Side-chain chemistry of a nanobody against a bacterial enzyme

How can a binder hold an exposed strand and the helix beside it at once? This site on a bacterial secondary thiamine-phosphate synthase enzyme mixes backbone hydrogen-bonding groups, nonpolar side chains and flexible polar ones, each calling for a different partner. All structures and binding effects described here come from computation, not experiment.

Target sequence: MKVLHQFITVSTRGKRTYEITQAIQGVVRQSLVRTGVVTVFIRHTSASLVTYENVDPTAREDLHAYFERAVPEGDPNLVHTTEGSDDSTGHLRAALTRTSETFPIVCGSLTLGTWQGIFVFEHRKTAHSRVVDITAIGI

Starting nanobody: QVQLQESGGGLVQPGGSLRLSCAASGDIRNINEMGWYRQSPGKQRELVATIYTEGVTRHVYSVKGRFTISRENAKNAWYLQMNSLKPEDTGVYYCHAESKGGRQSWGQGTQVTVSS

In silico complex, binder last:
């Protein structure tokens, strides 16, 4: 049984997606796991993970635009306002998406589909440093 | 071919700092990950840190909070800032690049010695 744990840091610069697929593939390669799983966990409450289409950037632009409409800043029904207009909405958007993902490792590789990428989805409008834990485990 | 040249190694006291530099030349257009590995006496070469074209970084846990990788695109260079150095950080540090398609390039190595 092999286990490798590393961390990824993403310097985000506003609300959008930041692809981390290549970094996760790097952990898998260095783990020497042939058959197993990799877990991906983001250590934040206002950024999240999505596995999404990675060929046409307009697909992710649509994702961003949807969340701007679905969880708008300045909603008068939100009472958590002391940390800025995008803090409570950032928490809600993270709650509606994923904080962890698990992917199979087969023949030493992630088994992503041709058009799948793994992304940090940043919900705050200012710069942040986002930490993602990666653990590969298997044989 | 990609050619890599390290600099900045040396002798430092525990708790001290060093900054390693790697300069890349040659066919550098397809480099999509850049990194640092180290080899301690009696051990295998291990990853220390990698930075990707988009600025995402990856580190081993043993250097968390102490080492930072960065890059300077205009100079085709990347750096390893090493703070709070410990004797177990002693080893030969190699810069590393990987191109699209998986071709790897290595520097010749620079010695880092942390001793009291």
């Amino acid at each position: 049984m092999k286990v490798l744990h590393q961390f990824i840091t993403v310097s985000t610069r506003g609300k959008r997606t930041y692809e981390i697929t290549q970094a996760i593939q790097g952990v898998v390669r260095q783990s020497l796991v042939r058959t197993g799983v990799v877990t991906v966990f983001i250590r934040h409450t206002s950024a999240s993970l999505v596995t999404y289409e990675n060929v046409d950037p307009t697909a992710r632009e649509d994702l961003h635009a949807y969340f701007e409409r679905a969880v708008p800043e300045g909603d008068p029904n939100l009472v958590h306002t002391t940390e800025g207009s995008d803090d409570s909405t950032g928490h809600l958007r993270a709650a509606l998406t994923r904080t962890s993902e698990t992917f199979p490792i087969v023949c030493g590789s992630l088994t992503l589909g041709t058009w799948q990428g793994i992304f940090v989805f940043e919900h705050r409008k200012t710069a942040h440093s986002r930490v993602v834990d990666i653990t590969a485990i298997g044989i | 071919q990609v050619q890599l040249q390290e600099s900045g190694g040396g002798l430092v006291q525990p708790g001290g700092s060093l900054r390693l530099s790697c300069a890349a030349s040659g066919d550098i257009r397809n480099i999509n990950e850049m990194g640092w590995y180290r080899q301690s006496p009696g051990k295998q070469r291990e990853l220390v840190a990698t930075i990707y074209t988009e600025g995402v970084t990856r580190h081993v846990y043993s250097v968390k909070g102490r080492f930072t990788i960065s890059r300077e695109n205009a100079k085709n260079a990347w750096y390893l800032q090493m703070n709070s150095l410990k004797p177990e950080d002693t080893g030969v540090y190699y810069c590393h690049a990987e191109s699209k398609g998986g071709r790897q390039s290595w520097g010749q190595g620079t010695q880092v010695t942390v001793s009291s």

Numbering is sequential along each chain and follows no antibody scheme. Initially, binder Thr57 and His59 in the CDR2 loop form backbone hydrogen bonds with target strand residues Thr9 and Phe7, while framework Tyr61 and Lys64 also rest against Phe7. Binder Asn32, Glu33, Tyr37, Leu47, Tyr52 and Arg58 meet the target helix. Every swap is made in the binder, starting from the parent sequence, the best design so far.

1. What happens when Tyr52 goes to Leu? Result: Predicted affinity falls sharply. In the parent sequence, this CDR2 ring lies against target Gln22 and Ala23, but the variant has no reliably modelled binding position. A branched side chain may be a poor substitute for a broad, flat ring on this helix.

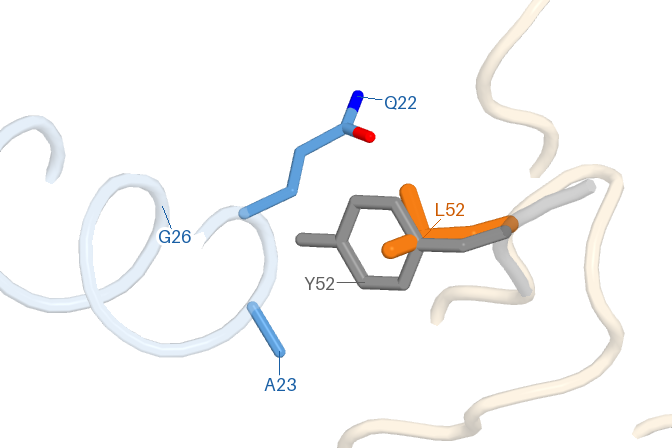
Tyr52 to Leu beside target Gln22, Ala23 and Gly26, with the old side chain gray, the new one orange and target residues blue. These views use one predicted model apiece and draw its polar contacts as dashes; the discussion ignores those that don't recur across predictions.

2. How does a variant with Thr57 to Gln and Glu98 to Asp fare? Result: The pair is predicted to be harmful. Position 57 keeps its backbone bond to target Thr9, and position 98 in CDR3 still only grazes target Arg29. Binder Gly55 gains a backbone bond to target Ser11, and Tyr37 replaces Leu47 in packing against target Gln30. These contacts do not explain the decline.

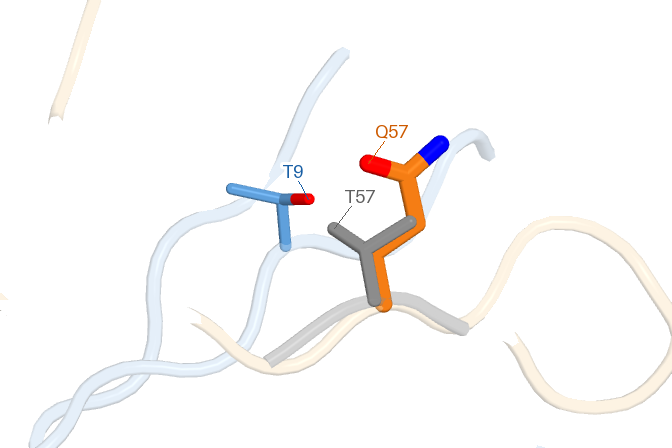
Thr57 to Gln beside target Thr9.

3. What follows from Asn32 to Gln, Glu33 to Leu, Val56 to Trp and Glu98 to Tyr? Result: Predicted affinity falls steeply, and no dependable complex emerges. In the parent sequence, CDR1 residues Asn32 and Glu33 hydrogen-bond to target Gln22, and Glu33 forms a salt bridge with target Arg29. Leucine's side chain can do neither, and tryptophan may crowd target Val10 and Ile20, but the effects cannot be separated.

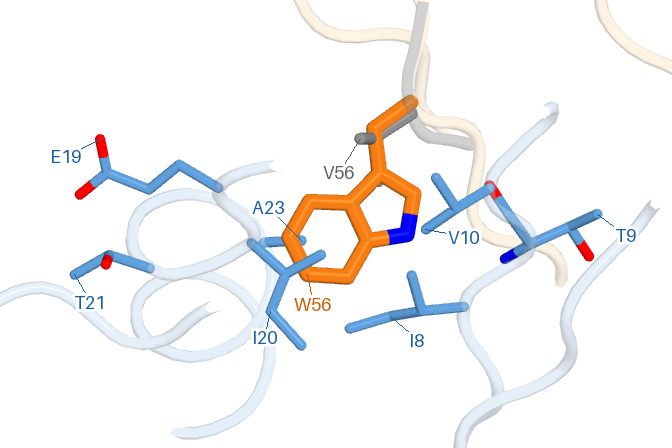
Val56 to Trp, overlaid on the parent's pose, near target Ile8, Val10, Ile20 and Ala23.

4. What does Glu54 to Thr do? Result: This swap is predicted to be very harmful. Glu54 in CDR2 merely brushes target Glu19, yet the variant cannot be placed on the target with confidence. So faint a contact does not account for the loss.

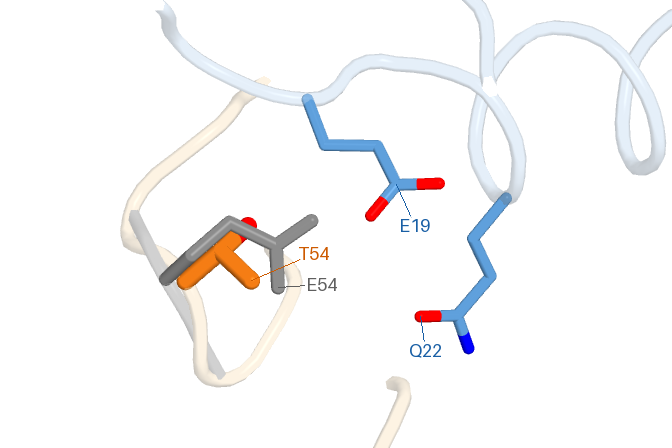
Glu54 to Thr, overlaid on the parent's pose, near target Glu19 and Gln22.

5. What about Asn32 to Asp, Tyr52 to Arg, Arg58 to Tyr and His59 to Asp? Result: Predicted affinity falls a long way, leaving the binding geometry uncertain. Arg58 normally hydrogen-bonds to target Gln6, Gln30 and the Ala23 backbone, a network tyrosine is unlikely to reproduce. Losing the Tyr52 ring from the helix and the His59 ring from target Phe7 could also contribute.

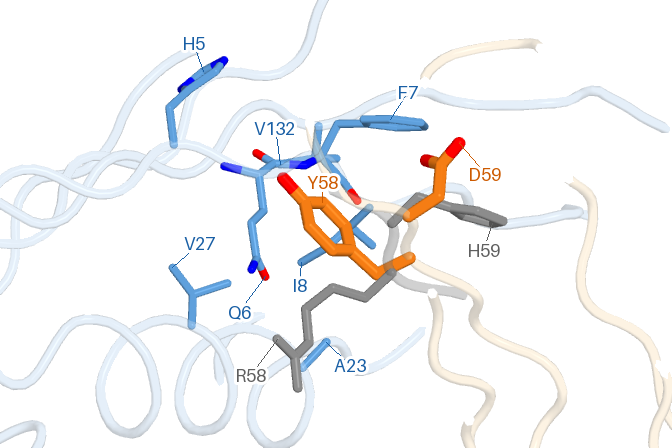
Arg58 to Tyr and His59 to Asp, overlaid on the parent's pose, near target Gln6, Phe7 and Ala23.

6. How do Tyr52 to Ser and Glu98 to Asp affect binding? Result: They are predicted to be strongly harmful, with no trustworthy bound arrangement. Serine is probably too small to cover target Gln22 and Ala23 as tyrosine does, although the shorter acid near target Arg29 may share responsibility.

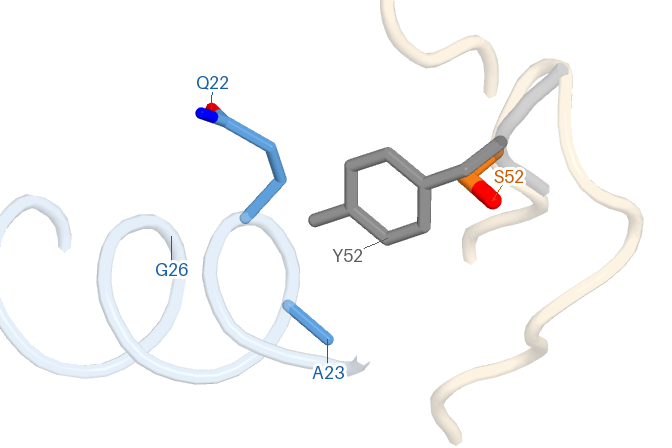
Tyr52 to Ser beside target Gln22, Ala23 and Gly26.

7. What comes of Asn32 to Phe with Tyr52 to Ile? Result: There is a large fall in predicted affinity, and the variant finds no convincing fit. Both original residues meet target Gln22, one by a hydrogen bond and one by packing. Two purely nonpolar replacements may leave that glutamine's amide short of a partner.

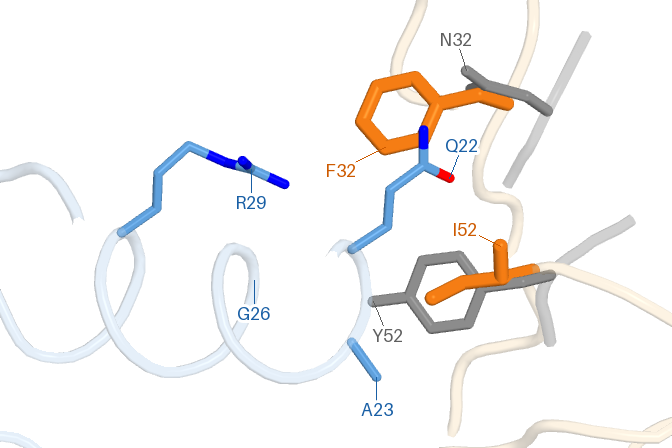
Tyr52 to Ile and Asn32 to Phe near target Gln22, Ala23, Gly26 and Arg29.

8. What is the effect of Val56 to Tyr? Result: Predicted affinity rises, and this variant becomes the parent sequence. Valine at this CDR2 position touches target Val10 and Ile20; tyrosine keeps both and reaches Ile8 and Ala23, plausibly covering more of the nonpolar patch between strand and helix. Binder Arg58 also packs against target Ala23 and no longer sits close to the like-charged Arg29, while Tyr37 takes over from Leu47 against target Gln30.

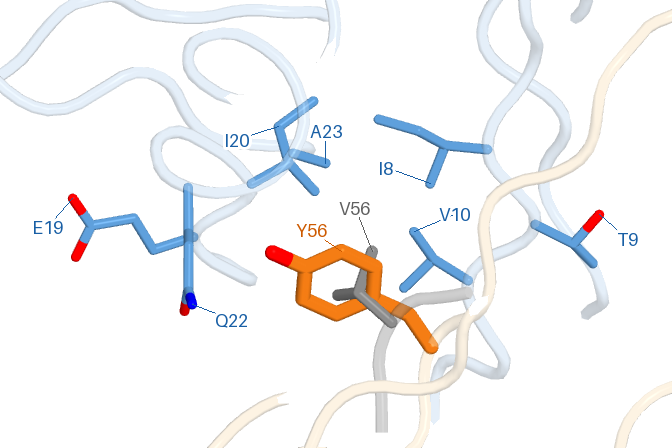
Val56 to Tyr among target Ile8, Val10, Ile20 and Ala23.

9. How does the binder respond to Asn32 to Phe, Glu33 to Asp, Tyr56 to Met and Thr57 to Glu? Result: The combination is predicted to be very harmful, and its placement is unresolved. It removes the Asn32 amide that bonds to target Gln22 and the ring spanning the nonpolar patch. Either could matter, whereas Glu33 is by now only lightly engaged.

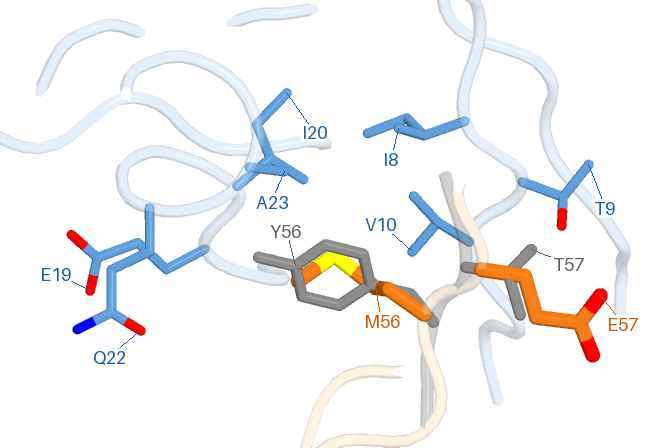
Tyr56 to Met and Thr57 to Glu near target Ile8, Thr9, Val10 and Ile20.

10. What happens with Arg58 to Ala? Result: Predicted affinity falls heavily, and no credible complex remains. Arginine links strand and helix, hydrogen-bonding to target Gln6 and Gln30 while lying along Ala23 and Gly26. Alanine has neither the reach nor the side-chain donors, so this lone swap suggests the link is important.

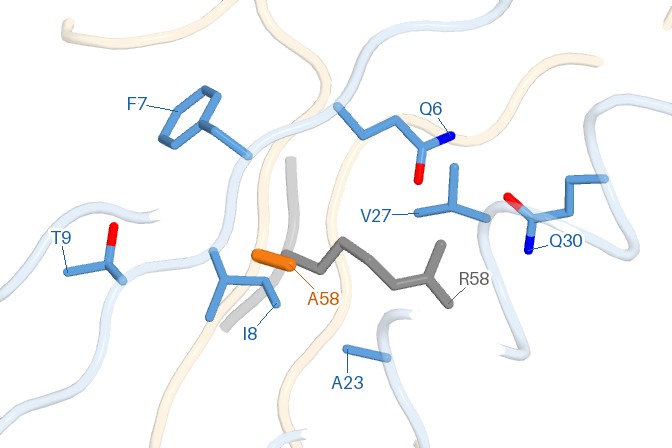
Arg58 to Ala, overlaid on the parent's pose, near target Gln6, Ile8, Ala23 and Gln30.

11. What do His59 to Met and Ser99 to Thr bring? Result: The pair is predicted to be helpful, and both swaps enter the parent sequence. Met59 retains histidine's backbone bond and packing with target Phe7, while position 99 in CDR3 has no lasting target contact before or after. Flexible, nonpolar methionine may suit the phenyl ring better, but the unchanged contacts single out neither swap.

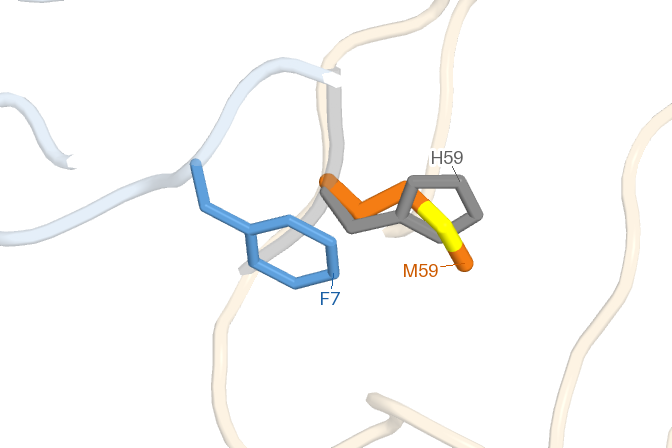
His59 to Met beside target Phe7.

12. How does Tyr52 to Phe with Lys100 to Trp turn out? Result: Predicted affinity falls greatly, with no well-defined binding mode. Phenylalanine preserves the ring that meets target Gln22 and Ala23 but lacks the hydroxyl. Tryptophan adds bulk in CDR3, where lysine only skims target Gln22. Either change might be responsible.

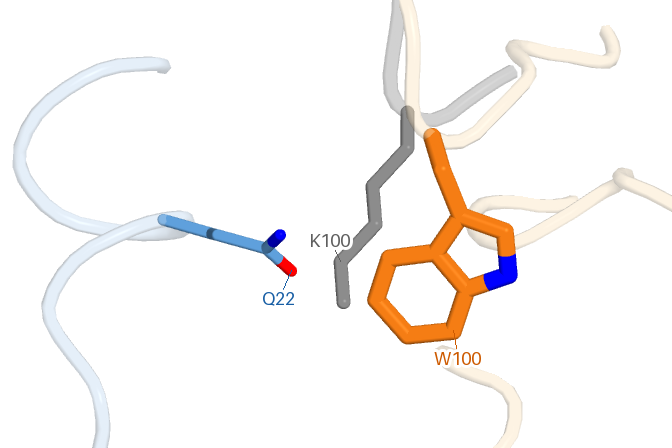
Lys100 to Trp, overlaid on the parent's pose, beside target Gln22.

13. What results from Asn32 to Leu, Glu54 to Asp, Arg58 to Ala and Lys100 to Trp? Result: This set is predicted to be severely harmful, and the binder cannot be reliably positioned. The side chains that hydrogen-bond to target Gln22 from position 32, and to Gln6 and Gln30 from position 58, are gone. Variant 10 suggests that losing Arg58 could suffice.

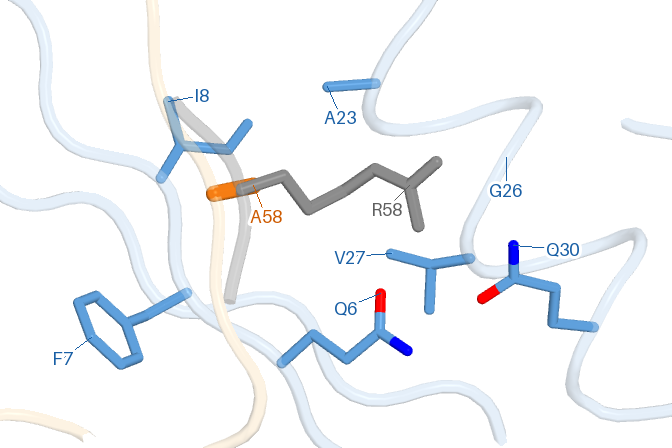
Arg58 to Ala, overlaid on the parent's pose, near target Gln6, Ala23, Gly26 and Gln30.

14. Where do Asn32 to Glu, Tyr52 to Arg, Tyr56 to Ile and Thr57 to Ala lead? Result: Predicted affinity falls sharply. Glu32 loses the hydrogen bond to target Gln22, and Ile56 keeps target Ile8, Val10 and Ile20 but not Ala23. Arg52 still meets target Gln22 and Ala23, and Ala57 retains the backbone bond to Thr9. Binder Arg58 trades packing against target Ala23 for Ile8 and Val27, and Leu47 replaces Tyr37 against target Gln30. A poorer fit around Gln22 and Ala23 is one plausible cause.

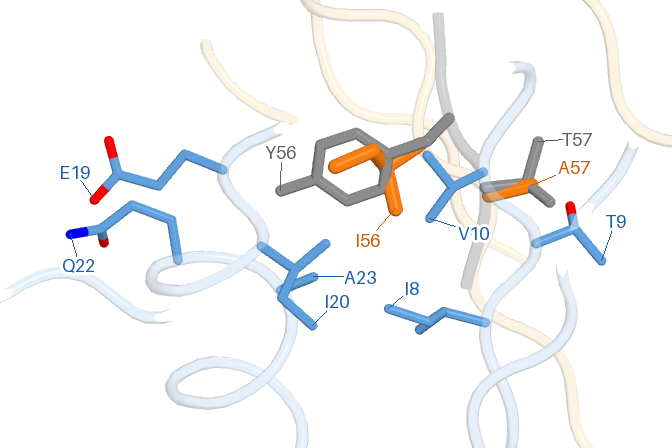
Tyr56 to Ile and Thr57 to Ala near target Ile8, Thr9, Val10 and Ile20.

15. What about Glu33 to Asp together with Tyr52 to Phe? Result: These conservative swaps are predicted to be highly harmful, yielding no secure fit. Glu33 has only marginal contact with target Arg29 in the parent sequence. Because variant 12 also carries Phe52, the tyrosine hydroxyl may matter, though neither variant isolates it and no hydrogen bond from it is seen.

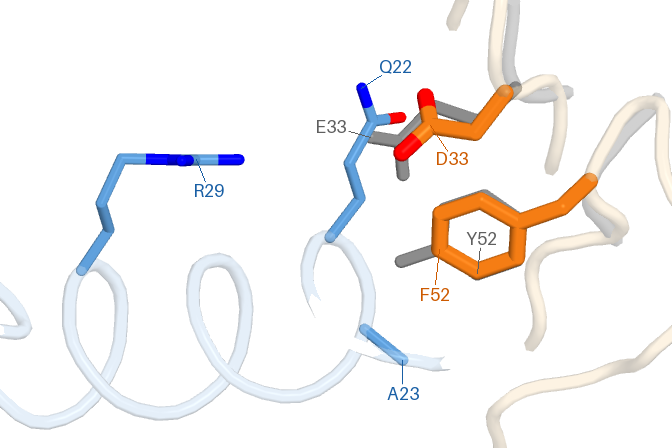
Tyr52 to Phe and Glu33 to Asp near target Gln22, Ala23 and Arg29.

16. How do Ile28 to Val, Ile31 to Leu, Glu54 to Asp and Met59 to His perform? Result: Predicted affinity falls far, and the bound arrangement is uncertain. Neither CDR1 isoleucine steadily touches the target, Glu54 only grazes target Gln22, and His59 pairs with target Phe7 in earlier designs. The contacts do not explain a loss this large; altered loop shape is a possibility.

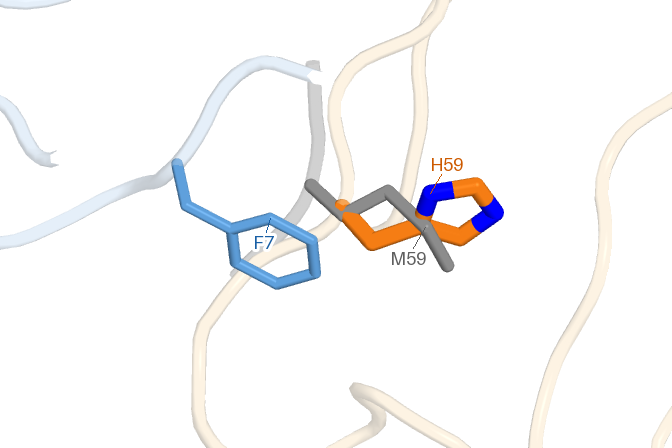
Met59 to His, overlaid on the parent's pose, beside target Phe7.

17. What follows from Asn32 to Gly and Arg58 to Gly? Result: The pair is predicted to be very harmful, with no dependable complex. Glycine cannot supply the side-chain hydrogen bonds these positions make to target Gln22, Gln6 and Gln30, and its flexibility may also loosen both loops.

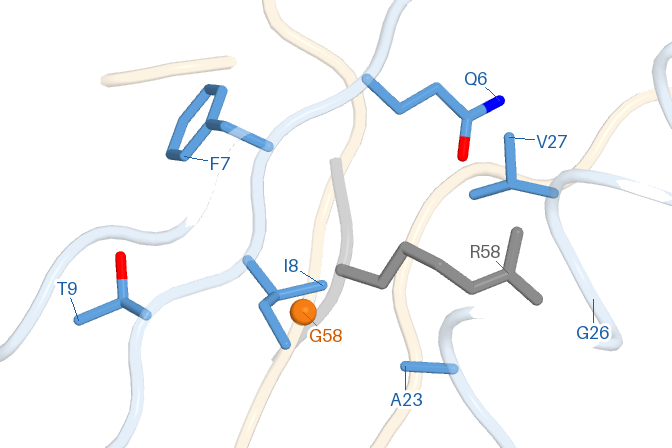
Arg58 to Gly near target Gln6, Ile8, Ala23 and Gly26.

18. What happens with Met34 to Val, Glu54 to Asn, Tyr56 to Ile and Thr57 to Ile? Result: Predicted affinity rises, and all four swaps are kept. Ile56 touches target Ile8 and Ile20 but gives up Val10 and Ala23, while binder Arg58 gains packing against Ile8. Ile57 preserves the backbone bond to target Thr9, position 54 brushes target Glu19 instead of Gln22, and position 34 in CDR1 still makes no steady contact. Beta-branched valine and isoleucine may support the binder's strand geometry, but no single swap can be credited.

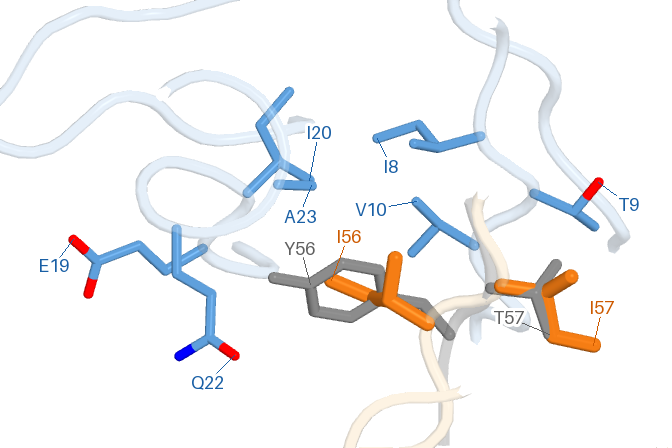
Tyr56 to Ile and Thr57 to Ile near target Ile8, Thr9, Val10 and Ile20.

Variant 18 is the best design overall, with predicted affinity far above the start and a confidently modelled interface. It carries Val34, Asn54, Ile56, Ile57, Met59 and Thr99.

Final sequence: QVQLQESGGGLVQPGGSLRLSCAASGDIRNINEVGWYRQSPGKQRELVATIYTNGIIRMVYSVKGRFTISRENAKNAWYLQMNSLKPEDTGVYYCHAETKGGRQSWGQGTQVTVSS

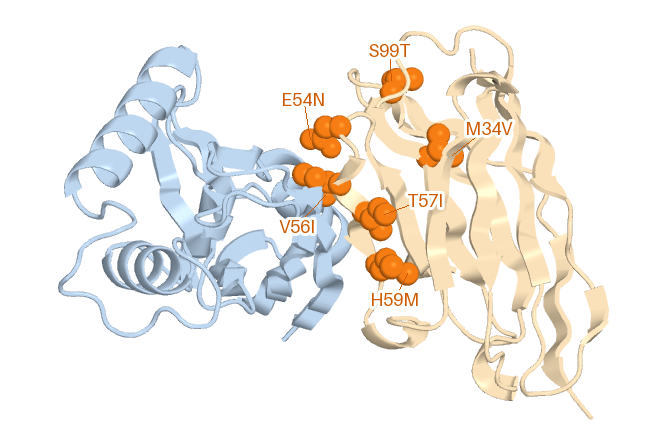
The whole final complex, with the target pale blue, the binder pale orange and side chains that differ from the start as orange spheres.

The predictions favor a binder that pairs with the target strand while holding the helix. Binder positions 57 and 59 supply backbone bonds to target Thr9 and Phe7, with a beta-branched residue at 57 and methionine at 59 in the best designs. Position 56 suits a side chain with enough nonpolar surface to reach target Ile8 and Ile20, either tyrosine or, with suitable accompanying swaps, isoleucine.

On the helix, the predictions favor keeping Tyr52 against target Gln22 and Ala23, and Arg58 bridging target Gln30 and Gln6. The small amide of Asn32 also appears useful at target Gln22, though it is never changed alone. Around this core in the final model, binder Tyr37 hydrogen-bonds to target Gln30, Tyr61 meets target His5, Phe7 and Arg43, Lys64 rests on target Phe7, and Glu98 forms a salt bridge with target Arg29. The changes to avoid are replacing Tyr52, truncating Arg58 and putting threonine at 54, where even a lightly touching residue has a large predicted effect.